This site poses a problem of mixed chemistry. Greasy side chains lie among positive charges, so a binder has to bury the first and balance the second. The target is an amidohydrolase family protein from Betaproteobacteria. Its first strand (Met1 to Asn4) offers an edge for pairing, and a nearby helix presents Lys19, Leu20, Leu23, Arg26, Val27 and Leu30. Pro16 and Trp32 sit in loops alongside.

Target sequence: MRVNIVDVKESKGVLPLEKLKHLAQRVQPLGWHMEFLLHVDEFPDLDRAFDGFPDEVVLGHLGYMRAGKGIDAPGFRALLRLLAGGRCWVKLTGPYRISASALPYADVTPFAHALIAANPRRVLWGSDWPHVMVRSAMPNDGDLADLLADWIPDEKLREQALVANPARLYGFV

The binder is a 67-residue miniprotein. Its third strand ran along the target's first strand, with Ser23 and Glu25 forming backbone hydrogen bonds to Asn4 and Arg2. Its second helix lay against the target helix, where Asp50 and Glu57 formed salt bridges with Lys19 and Arg26.

Starting binder sequence: MTAEVYEDEDGLPSVLIPFRDGSIEVTAPRGDADRLLALIDDAVAAGDLDAVLETIEDEFRRIERRR

This is the structural model for those sequences.
């Protein structure tokens, strides 16, 4: 299940977190989890906002930071705390949705590095897990390989993000 | 406001459910997505988020019982 507040033209800043938290708690034993698309730079207390959520919540697109924001934004720092504490997962996806530049999306790289450093065991690579192809969201195979190597130079950490981490979240092991 | 089924960025059927400050997207097989859409239509039109969330929970429980 995905909650999307990014495409709202007129944001009131009200996310119905208490109602969503209740649902997430009730469906997590069924093997279902909740994913959020939100601009984390709009939520300076993001980690407190997610108090009481199951640890299996997923934040999409590297936290979907708006242009001109850096890794020091309070909401991104709150995401780093949430991730480091093992309280969420983060998808390292959609750099073309948040970048102000072209491939290799150099303005996105600092966010990717910070998220991986915060918790390499809870970052996810690609949007097609467990069985959906990423090619619909990615430039091409060569560009993907270069971007993956730029973000995660260590081969074992790359395999973790591609295989081991998704397997733990979706219950393959 | 009205809900609809669409294919998401990964080509999967998803129920797009608008609410005042955003949307909820529930990915499911086409038949389950079409059923969920039909069940929530009146609640979405009324802006009744509580009824929408309760219906989503009930459908997840029904799907799991079939496994």
């Amino acid at each position: 299940m995905r909650v999307n507040i990014v495409d709202v033209k007129e944001s009131k800043g009200v996310l119905p977190l208490e109602k969503l938290k209740h649902l997430a708690q009730r469906v997590q034993p069924l093997g279902w989890h909740m994913e959020f698309l939100l601009h984390v730079d709009e939520f300076p207390d993001l980690d407190r906002a997610f108090d009481g959520f199951p640890d299996e919540v997923v934040l999409g697109h590297l936290g979907y930071m708006r242009a001109g924001k850096g890794i020091d934004a309070p909401g991104f720092r709150a995401l780093l705390r949430l991730l480091a504490g093992g309280r969420c997962w983060v998808k390292l996806t959609g750099p073309y949705r948040i970048s102000a530049s072209a491939l290799p999306y150099a303005d996105v790289t600092p966010f990717a590095h910070a998220l991986i450093a915060a918790n390499p065991r809870r970052v996810l690579w690609g949007s097609d897990w467990p069985h959906v192809m990423v090619r619909s969201a990615m430039p091409n195979d060569g560009d993907l390989a270069d971007l993956l190597a730029d973000w995660i130079p260590d081969e074992k950490l790359r395999e973790q993000a591609l295989v081991a981490n998704p397997a733990r979240l979706y219950g393959f092991v | 406001m009205t809900a609809e089924v669409y294919e998401d960025e990964d080509g999967l059927p998803s129920v797009l459910i608008p609410f005042r400050d955003g949307s909820i997207e529930v990915t499911a097989p086409r038949g389950d997505a079409d059923r969920l859409l039909a069940l929530i239509d009146d609640a979405v039109a009324a802006g009744d988020l509580d009824a929408v969330l309760e219906t989503i929970e009930d459908e997840f429980r029904r799907i799991e019982r079939r496994r």

All structures and outcomes below were computed from predicted models; none was measured.

## Candidate 1: binder position 25

The mutation was glutamine in place of Glu25, in the strand at the target's edge. The modelled interaction stayed about as strong, and Glu25 was kept. Glu25 had paired with the target's Arg2 through its backbone and formed a salt bridge with it. Gln25 lost both, keeping a hydrogen bond to Asn4 and packing there. Losing the charge explains the lost salt bridge, but the contacts don't show why this cost so little.

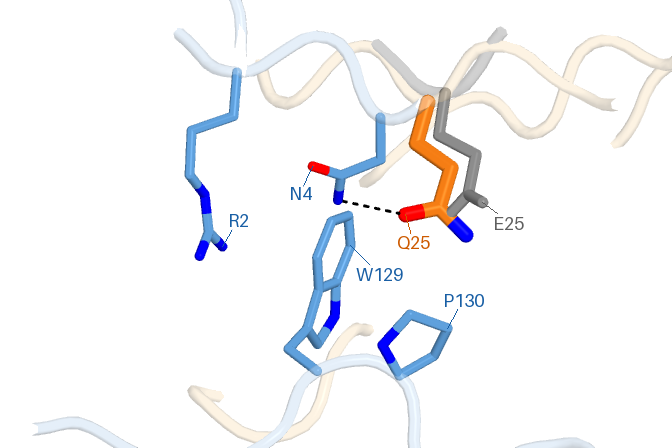
Glutamine (orange) in place of the binder's Glu25 (gray), with the target's Arg2, Asn4, Trp129 and Pro130 in blue. In every panel, a dashed line is a polar contact in that particular model; only those that persist from model to model count as bonds in the text.

## Candidate 2: binder position 21

Here serine took the place of Asp21, in a loop. The predicted strength was again level, so Asp21 stayed. Asp21 had packed against the target's Val14, whereas Ser21 had only loose contact with Asp7, Ser11 and Val14. The aspartate's contact probably carried little weight.

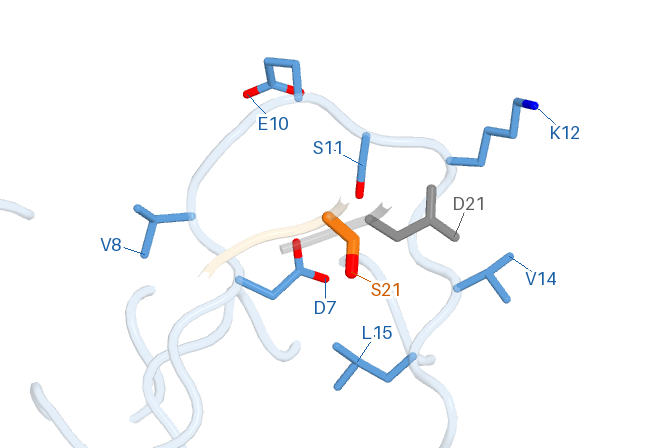
Serine in place of the binder's Asp21, near the target's Ser11 and Val14.

## Candidate 3: binder positions 23 and 49

Two mutations came together: glutamine in place of Ser23 and phenylalanine in place of Leu49. The modelled interaction got weaker, and both were dropped. Ser23 had paired backbone to backbone with the target's Asn4, and Leu49 had packed on Pro16. The model could not place either new side chain with confidence. Both are larger than the originals, so crowding is possible, but the pair can't be separated.

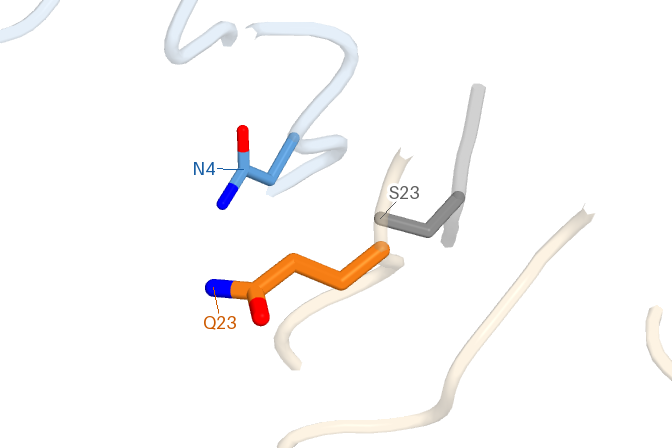
Glutamine in place of the binder's Ser23, beside the target's Asn4.

## Candidate 4: binder position 64

Alanine in place of Glu64, near the end of the second helix, made the modelled interaction stronger. Ala64 was carried forward in the best design so far. Glu64 had sat loosely near the target's Leu30 and Trp32, and Ala64 kept only a light contact with Leu30. The likely gain was the removal of a charge from greasy surroundings, where it had no partner.

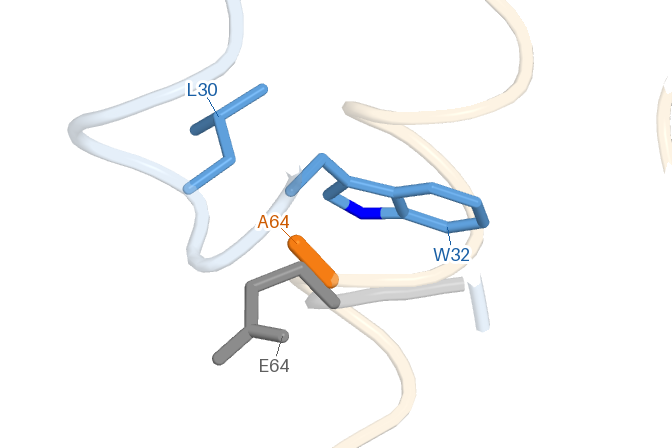
Alanine in place of the binder's Glu64, near the target's Leu30 and Trp32.

## Candidate 5: binder position 19

Tyrosine in place of Phe19, on the second strand, left the predicted interaction much weaker, and Phe19 was retained. Phe19 had packed on the target's Pro16. Tyr19 lost that and came only loosely near Val8, while the binder's Asp21 lost its packing on Val14. The two side chains differ by one hydroxyl, so its added polarity may suit this greasy spot poorly.

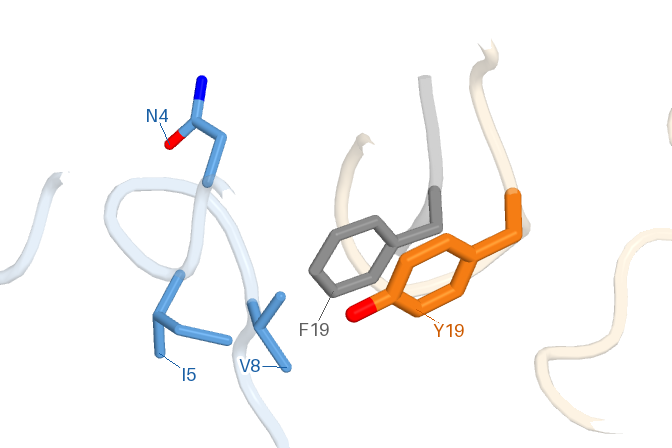
Tyrosine in place of the binder's Phe19, with the old binder laid onto the new pose, near the target's Asn4, Ile5 and Val8.

## Candidate 6: binder position 60

With leucine in place of Phe60, on the second helix, the modelled interaction grew stronger, and Leu60 joined Ala64 in the best design so far. Both side chains packed on the target's Val27 and Trp32, but Leu60 also made a hydrogen bond to Trp32 through its backbone. Elsewhere, Asp50 stopped packing on Lys19. The smaller leucine perhaps let the helix settle better while staying greasy.

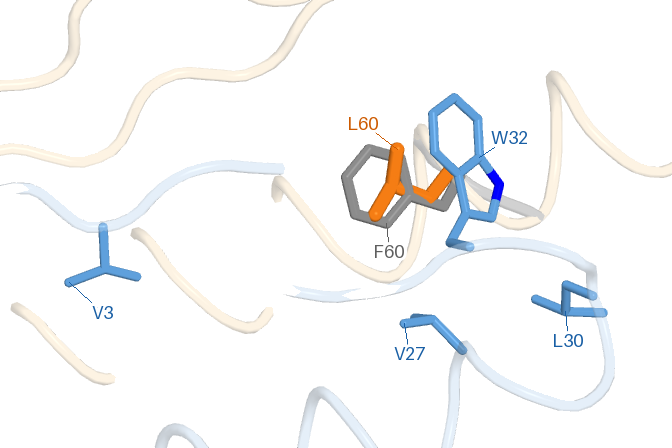
Leucine in place of the binder's Phe60, with the target's Val3, Val27, Leu30 and Trp32.

## Candidate 7: binder positions 57 and 64

This candidate combined arginine in place of Glu57 with glutamate in place of Ala64. Its predicted interaction was much weaker, and neither mutation was kept. Glu57 had packed on the target's Leu23 and Arg26 and formed a salt bridge with Arg26; Ala64 had packed on Leu30. Neither replacement could be placed confidently. Arg57 would put like charge near Arg26, a plausible cause, though the pair shares the blame.

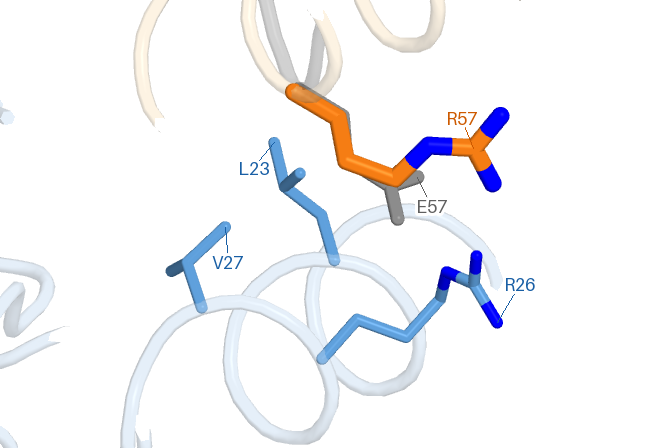
Arginine in place of the binder's Glu57, laid onto the earlier design's pose, with the target's Leu23, Arg26 and Val27.

## Candidate 8: binder position 57

Aspartate in place of Glu57 kept the charge but shortened the side chain. The modelled interaction became much weaker, and Glu57 remained. Asp57 still had its salt bridge with the target's Arg26 and its packing on Leu23, and it added a hydrogen bond to His22. It lost its packing on Arg26, and Leu60 lost its backbone hydrogen bond to Trp32. The shorter reach may have disturbed the fit, but these contacts don't fully explain so large a drop.

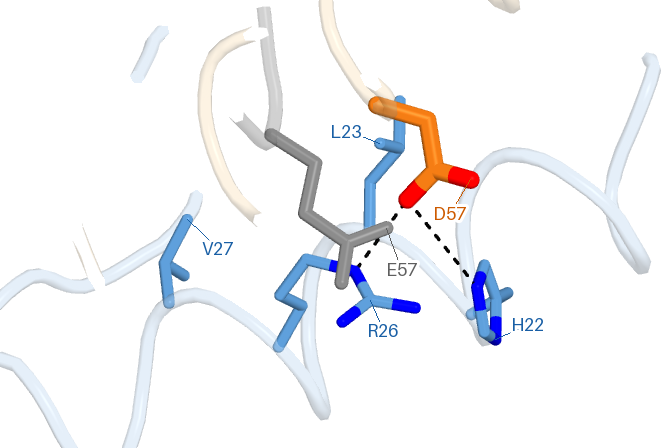
Aspartate in place of the binder's Glu57, with the target's His22, Leu23, Arg26 and Val27.

## Candidate 9: binder positions 19 and 50

Threonine in place of Phe19 was tried with histidine in place of Asp50. The predicted interaction was much weaker, so both original residues stayed. Phe19 had packed on the target's Pro16, and Asp50 had formed a salt bridge with Lys19. Neither new residue had a confident position. The pair gave up a large greasy surface and a negative charge, and either loss could have mattered.

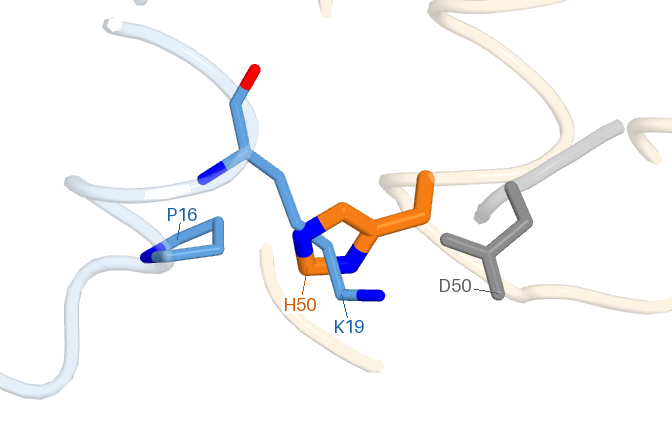
Histidine in place of the binder's Asp50, laid onto the earlier design's pose, near the target's Pro16 and Lys19.

## Candidate 10: binder position 48

Serine in place of Asp48, in a loop, left the modelled strength roughly unchanged, and Asp48 was kept. Neither residue had a steady contact with the target, which fits the flat result. Phe19 also came to pack on the target's Val3, with no clear benefit.

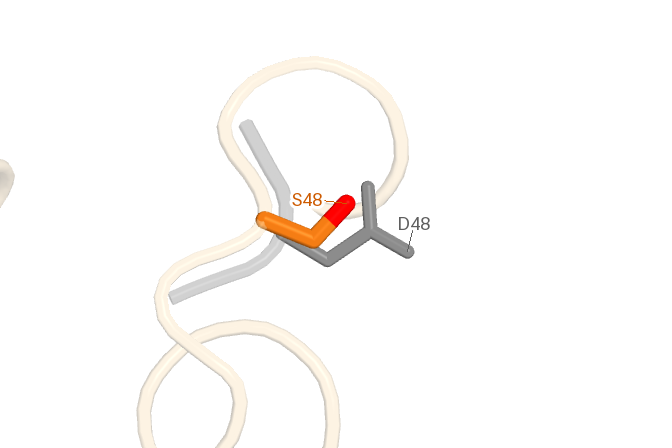
Serine in place of the binder's Asp48, with no target residue close enough to be drawn.

## Candidate 11: binder positions 25 and 60

The mutations were arginine in place of Glu25 and alanine in place of Leu60. Together they weakened the modelled interaction, and neither went forward. Glu25's pairing and salt bridge with the target's Arg2 disappeared, leaving Arg25 only loosely near Val3, Asn4 and Val6. Ala60 packed on Trp32 but no longer on Val27. The pose also shifted, and Ser23 lost its backbone pairing with Asn4. Repulsion between Arg25 and Arg2 is a reasonable suspect, but the smaller residue at 60 may have contributed.

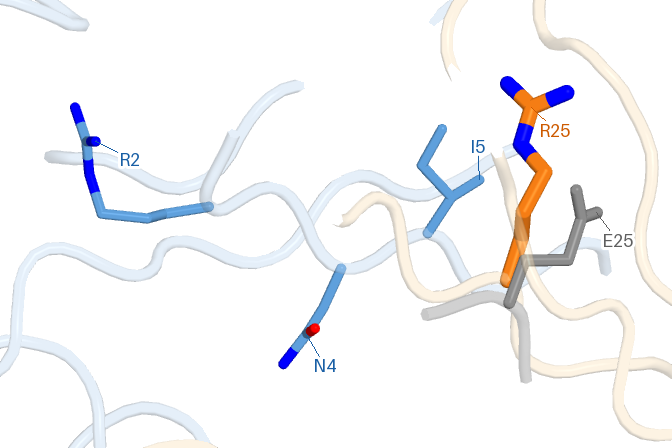
Arginine in place of the binder's Glu25, with the target's Arg2, Asn4 and Ile5.

## Candidate 12: binder position 8

Valine in place of Asp8, on the first strand, made little difference to the predicted strength, and Asp8 stayed. Neither residue steadily touched the target. The neighbouring Glu9 lost a salt bridge with the target's Arg2, so that link was probably not essential.

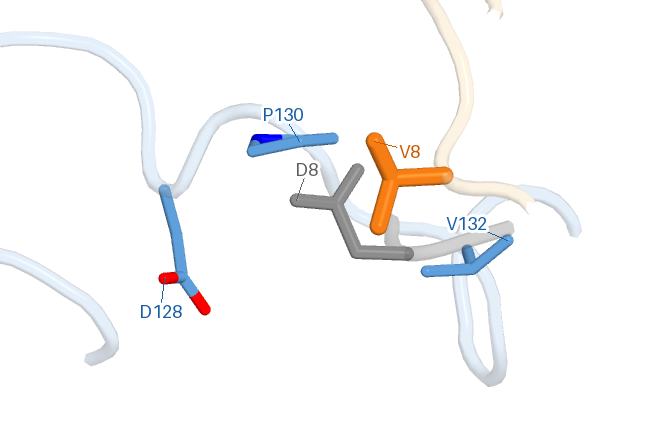
Valine in place of the binder's Asp8, with the target's Asp128, Pro130 and Val132.

## Candidate 13: binder position 8

Glutamate in place of Asp8 also left the modelled interaction about level, and Asp8 was kept once more. The longer Glu8 formed a salt bridge with the target's Arg2, but Glu9 lost its own. The pose shifted, and Phe19 no longer packed on Pro16. One salt bridge seems to have replaced another, with no net gain.

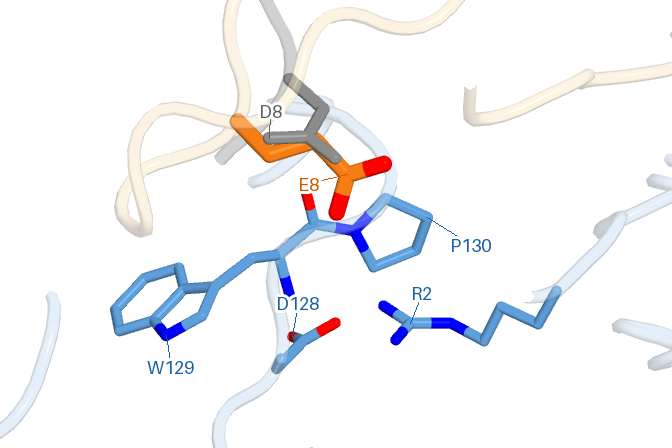
Glutamate in place of the binder's Asp8, with the target's Arg2, Asp128, Trp129 and Pro130.

## Candidate 14: binder positions 60 and 64

Tyrosine in place of Leu60 came with glycine in place of Ala64. The predicted interaction fell to much weaker, and both were rejected. Tyr60 packed on the target's Met1 and Trp32 but lost Val27 and the backbone hydrogen bond to Trp32. Gly64 had no steady contact, where Ala64 had packed on Leu30. Tyrosine's bulk and glycine's missing side chain are both plausible causes, and this pair can't rank them.

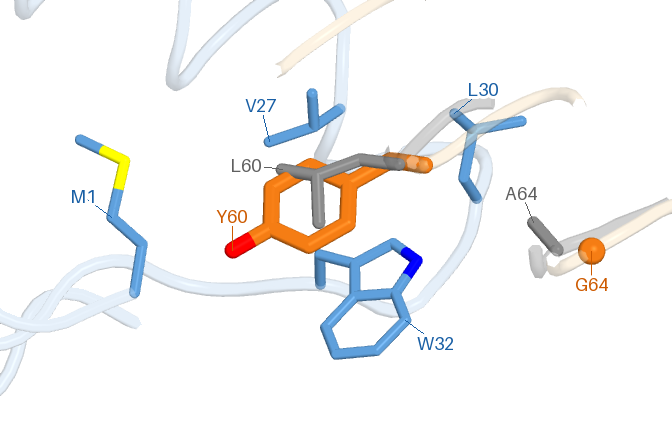
Tyrosine in place of the binder's Leu60 and glycine in place of Ala64, with the target's Met1, Val27, Leu30 and Trp32.

## Candidate 15: binder position 57

Alanine in place of Glu57 made the modelled interaction weaker, and Glu57 was kept. Ala57 had only slight contact with the target's Leu23, Arg26 and Val27. Glu54 picked up a salt bridge with Arg26, and Ile56 packed on Leu23, perhaps softening the loss. Yet Asp57, which kept its salt bridge, had fared worse against the same design, so charge alone doesn't explain this position.

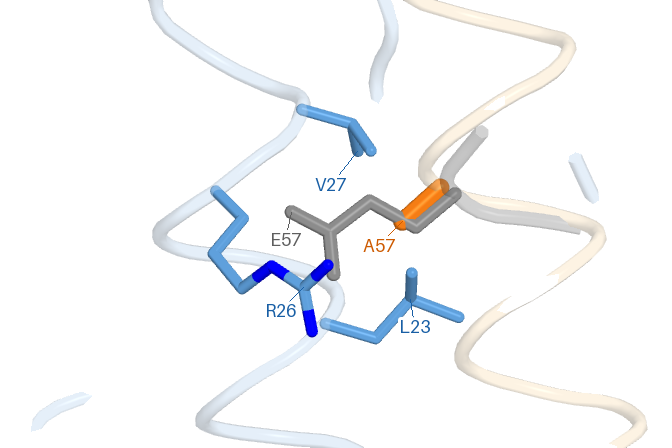
Alanine in place of the binder's Glu57, with the target's Leu23, Arg26 and Val27.

## Candidate 16: binder positions 21 and 27

Glycine in place of Asp21 was paired with proline in place of Thr27, on the third strand. The modelled interaction got stronger, and both mutations entered the best design so far. Thr27 had only brushed the target's Trp32, whereas Pro27 packed on Met1 and Trp32. Gly21 made loose contacts with Asn4, Ile5 and Val8 in place of Asp21's packing on Val14. The new greasy contact at 27 may have helped, but neither mutation was tested alone.

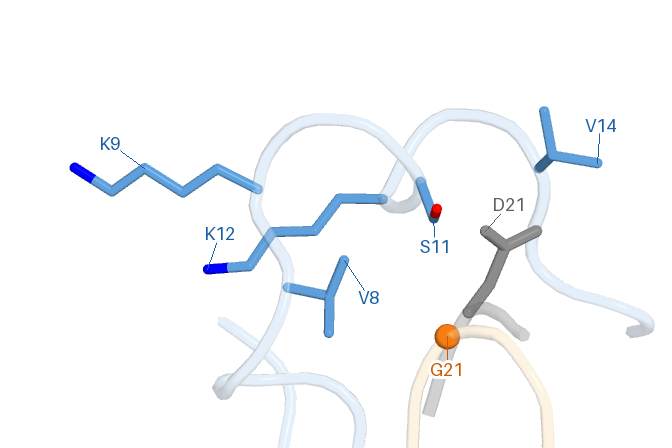
Glycine in place of the binder's Asp21, with the target's Val8, Lys9, Ser11, Lys12 and Val14.

## Candidate 17: binder position 61

Histidine in place of Arg61, on the second helix, held the predicted strength about level, and Arg61 stayed. Both residues packed on the target's Leu30, which fits the result. Val26 gained packing on Trp32 and Asp50 on Lys19, without a visible payoff.

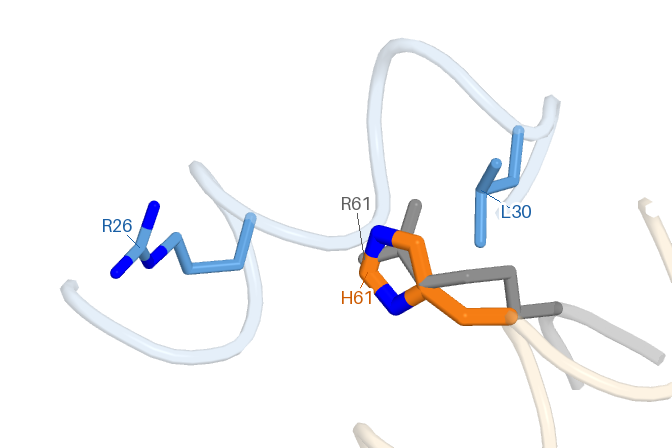
Histidine in place of the binder's Arg61, with the target's Arg26 and Leu30.

## The final design

The overall best was the design from candidate 16, carrying Gly21, Pro27, Leu60 and Ala64. Its modelled interaction was much stronger than the starting binder's.

Final binder sequence: MTAEVYEDEDGLPSVLIPFRGGSIEVPAPRGDADRLLALIDDAVAAGDLDAVLETIEDELRRIARRR

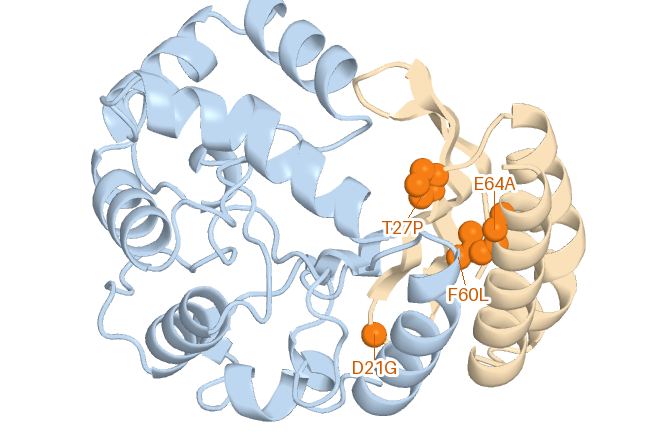
The whole final complex, with the target in pale blue, the binder in pale orange and the side chains that differ from the start as orange spheres.

## What this target wants from a binder

The predictions favor a greasy, well-fitted second helix. Leucine at 60 did better than phenylalanine against the target's Val27 and Trp32; alanine and tyrosine there appeared only in weaker pairs. Alanine at 64 did better than glutamate near Leu30, so an unpartnered charge is best avoided there.

Glutamate at 57 was favored over both alanine and aspartate, which suggests that length matters as well as charge beside Arg26. Arginine there failed only as part of a pair. Asp50 offers a matching charge to Lys19, though its replacement was never tested alone.

On the strands, phenylalanine at 19 was clearly preferred to tyrosine, and threonine did badly in a pair. Ser23 and Glu25 pair with the target's edge strand, yet glutamine at 25 cost little, so the salt bridge with Arg2 looks helpful rather than essential. Proline at 27 is promising against Met1 and Trp32, with its credit shared with glycine at 21.

Positions 8, 48 and 61 tolerated the changes tried, as did 21 with serine. They look like poor places to seek large gains.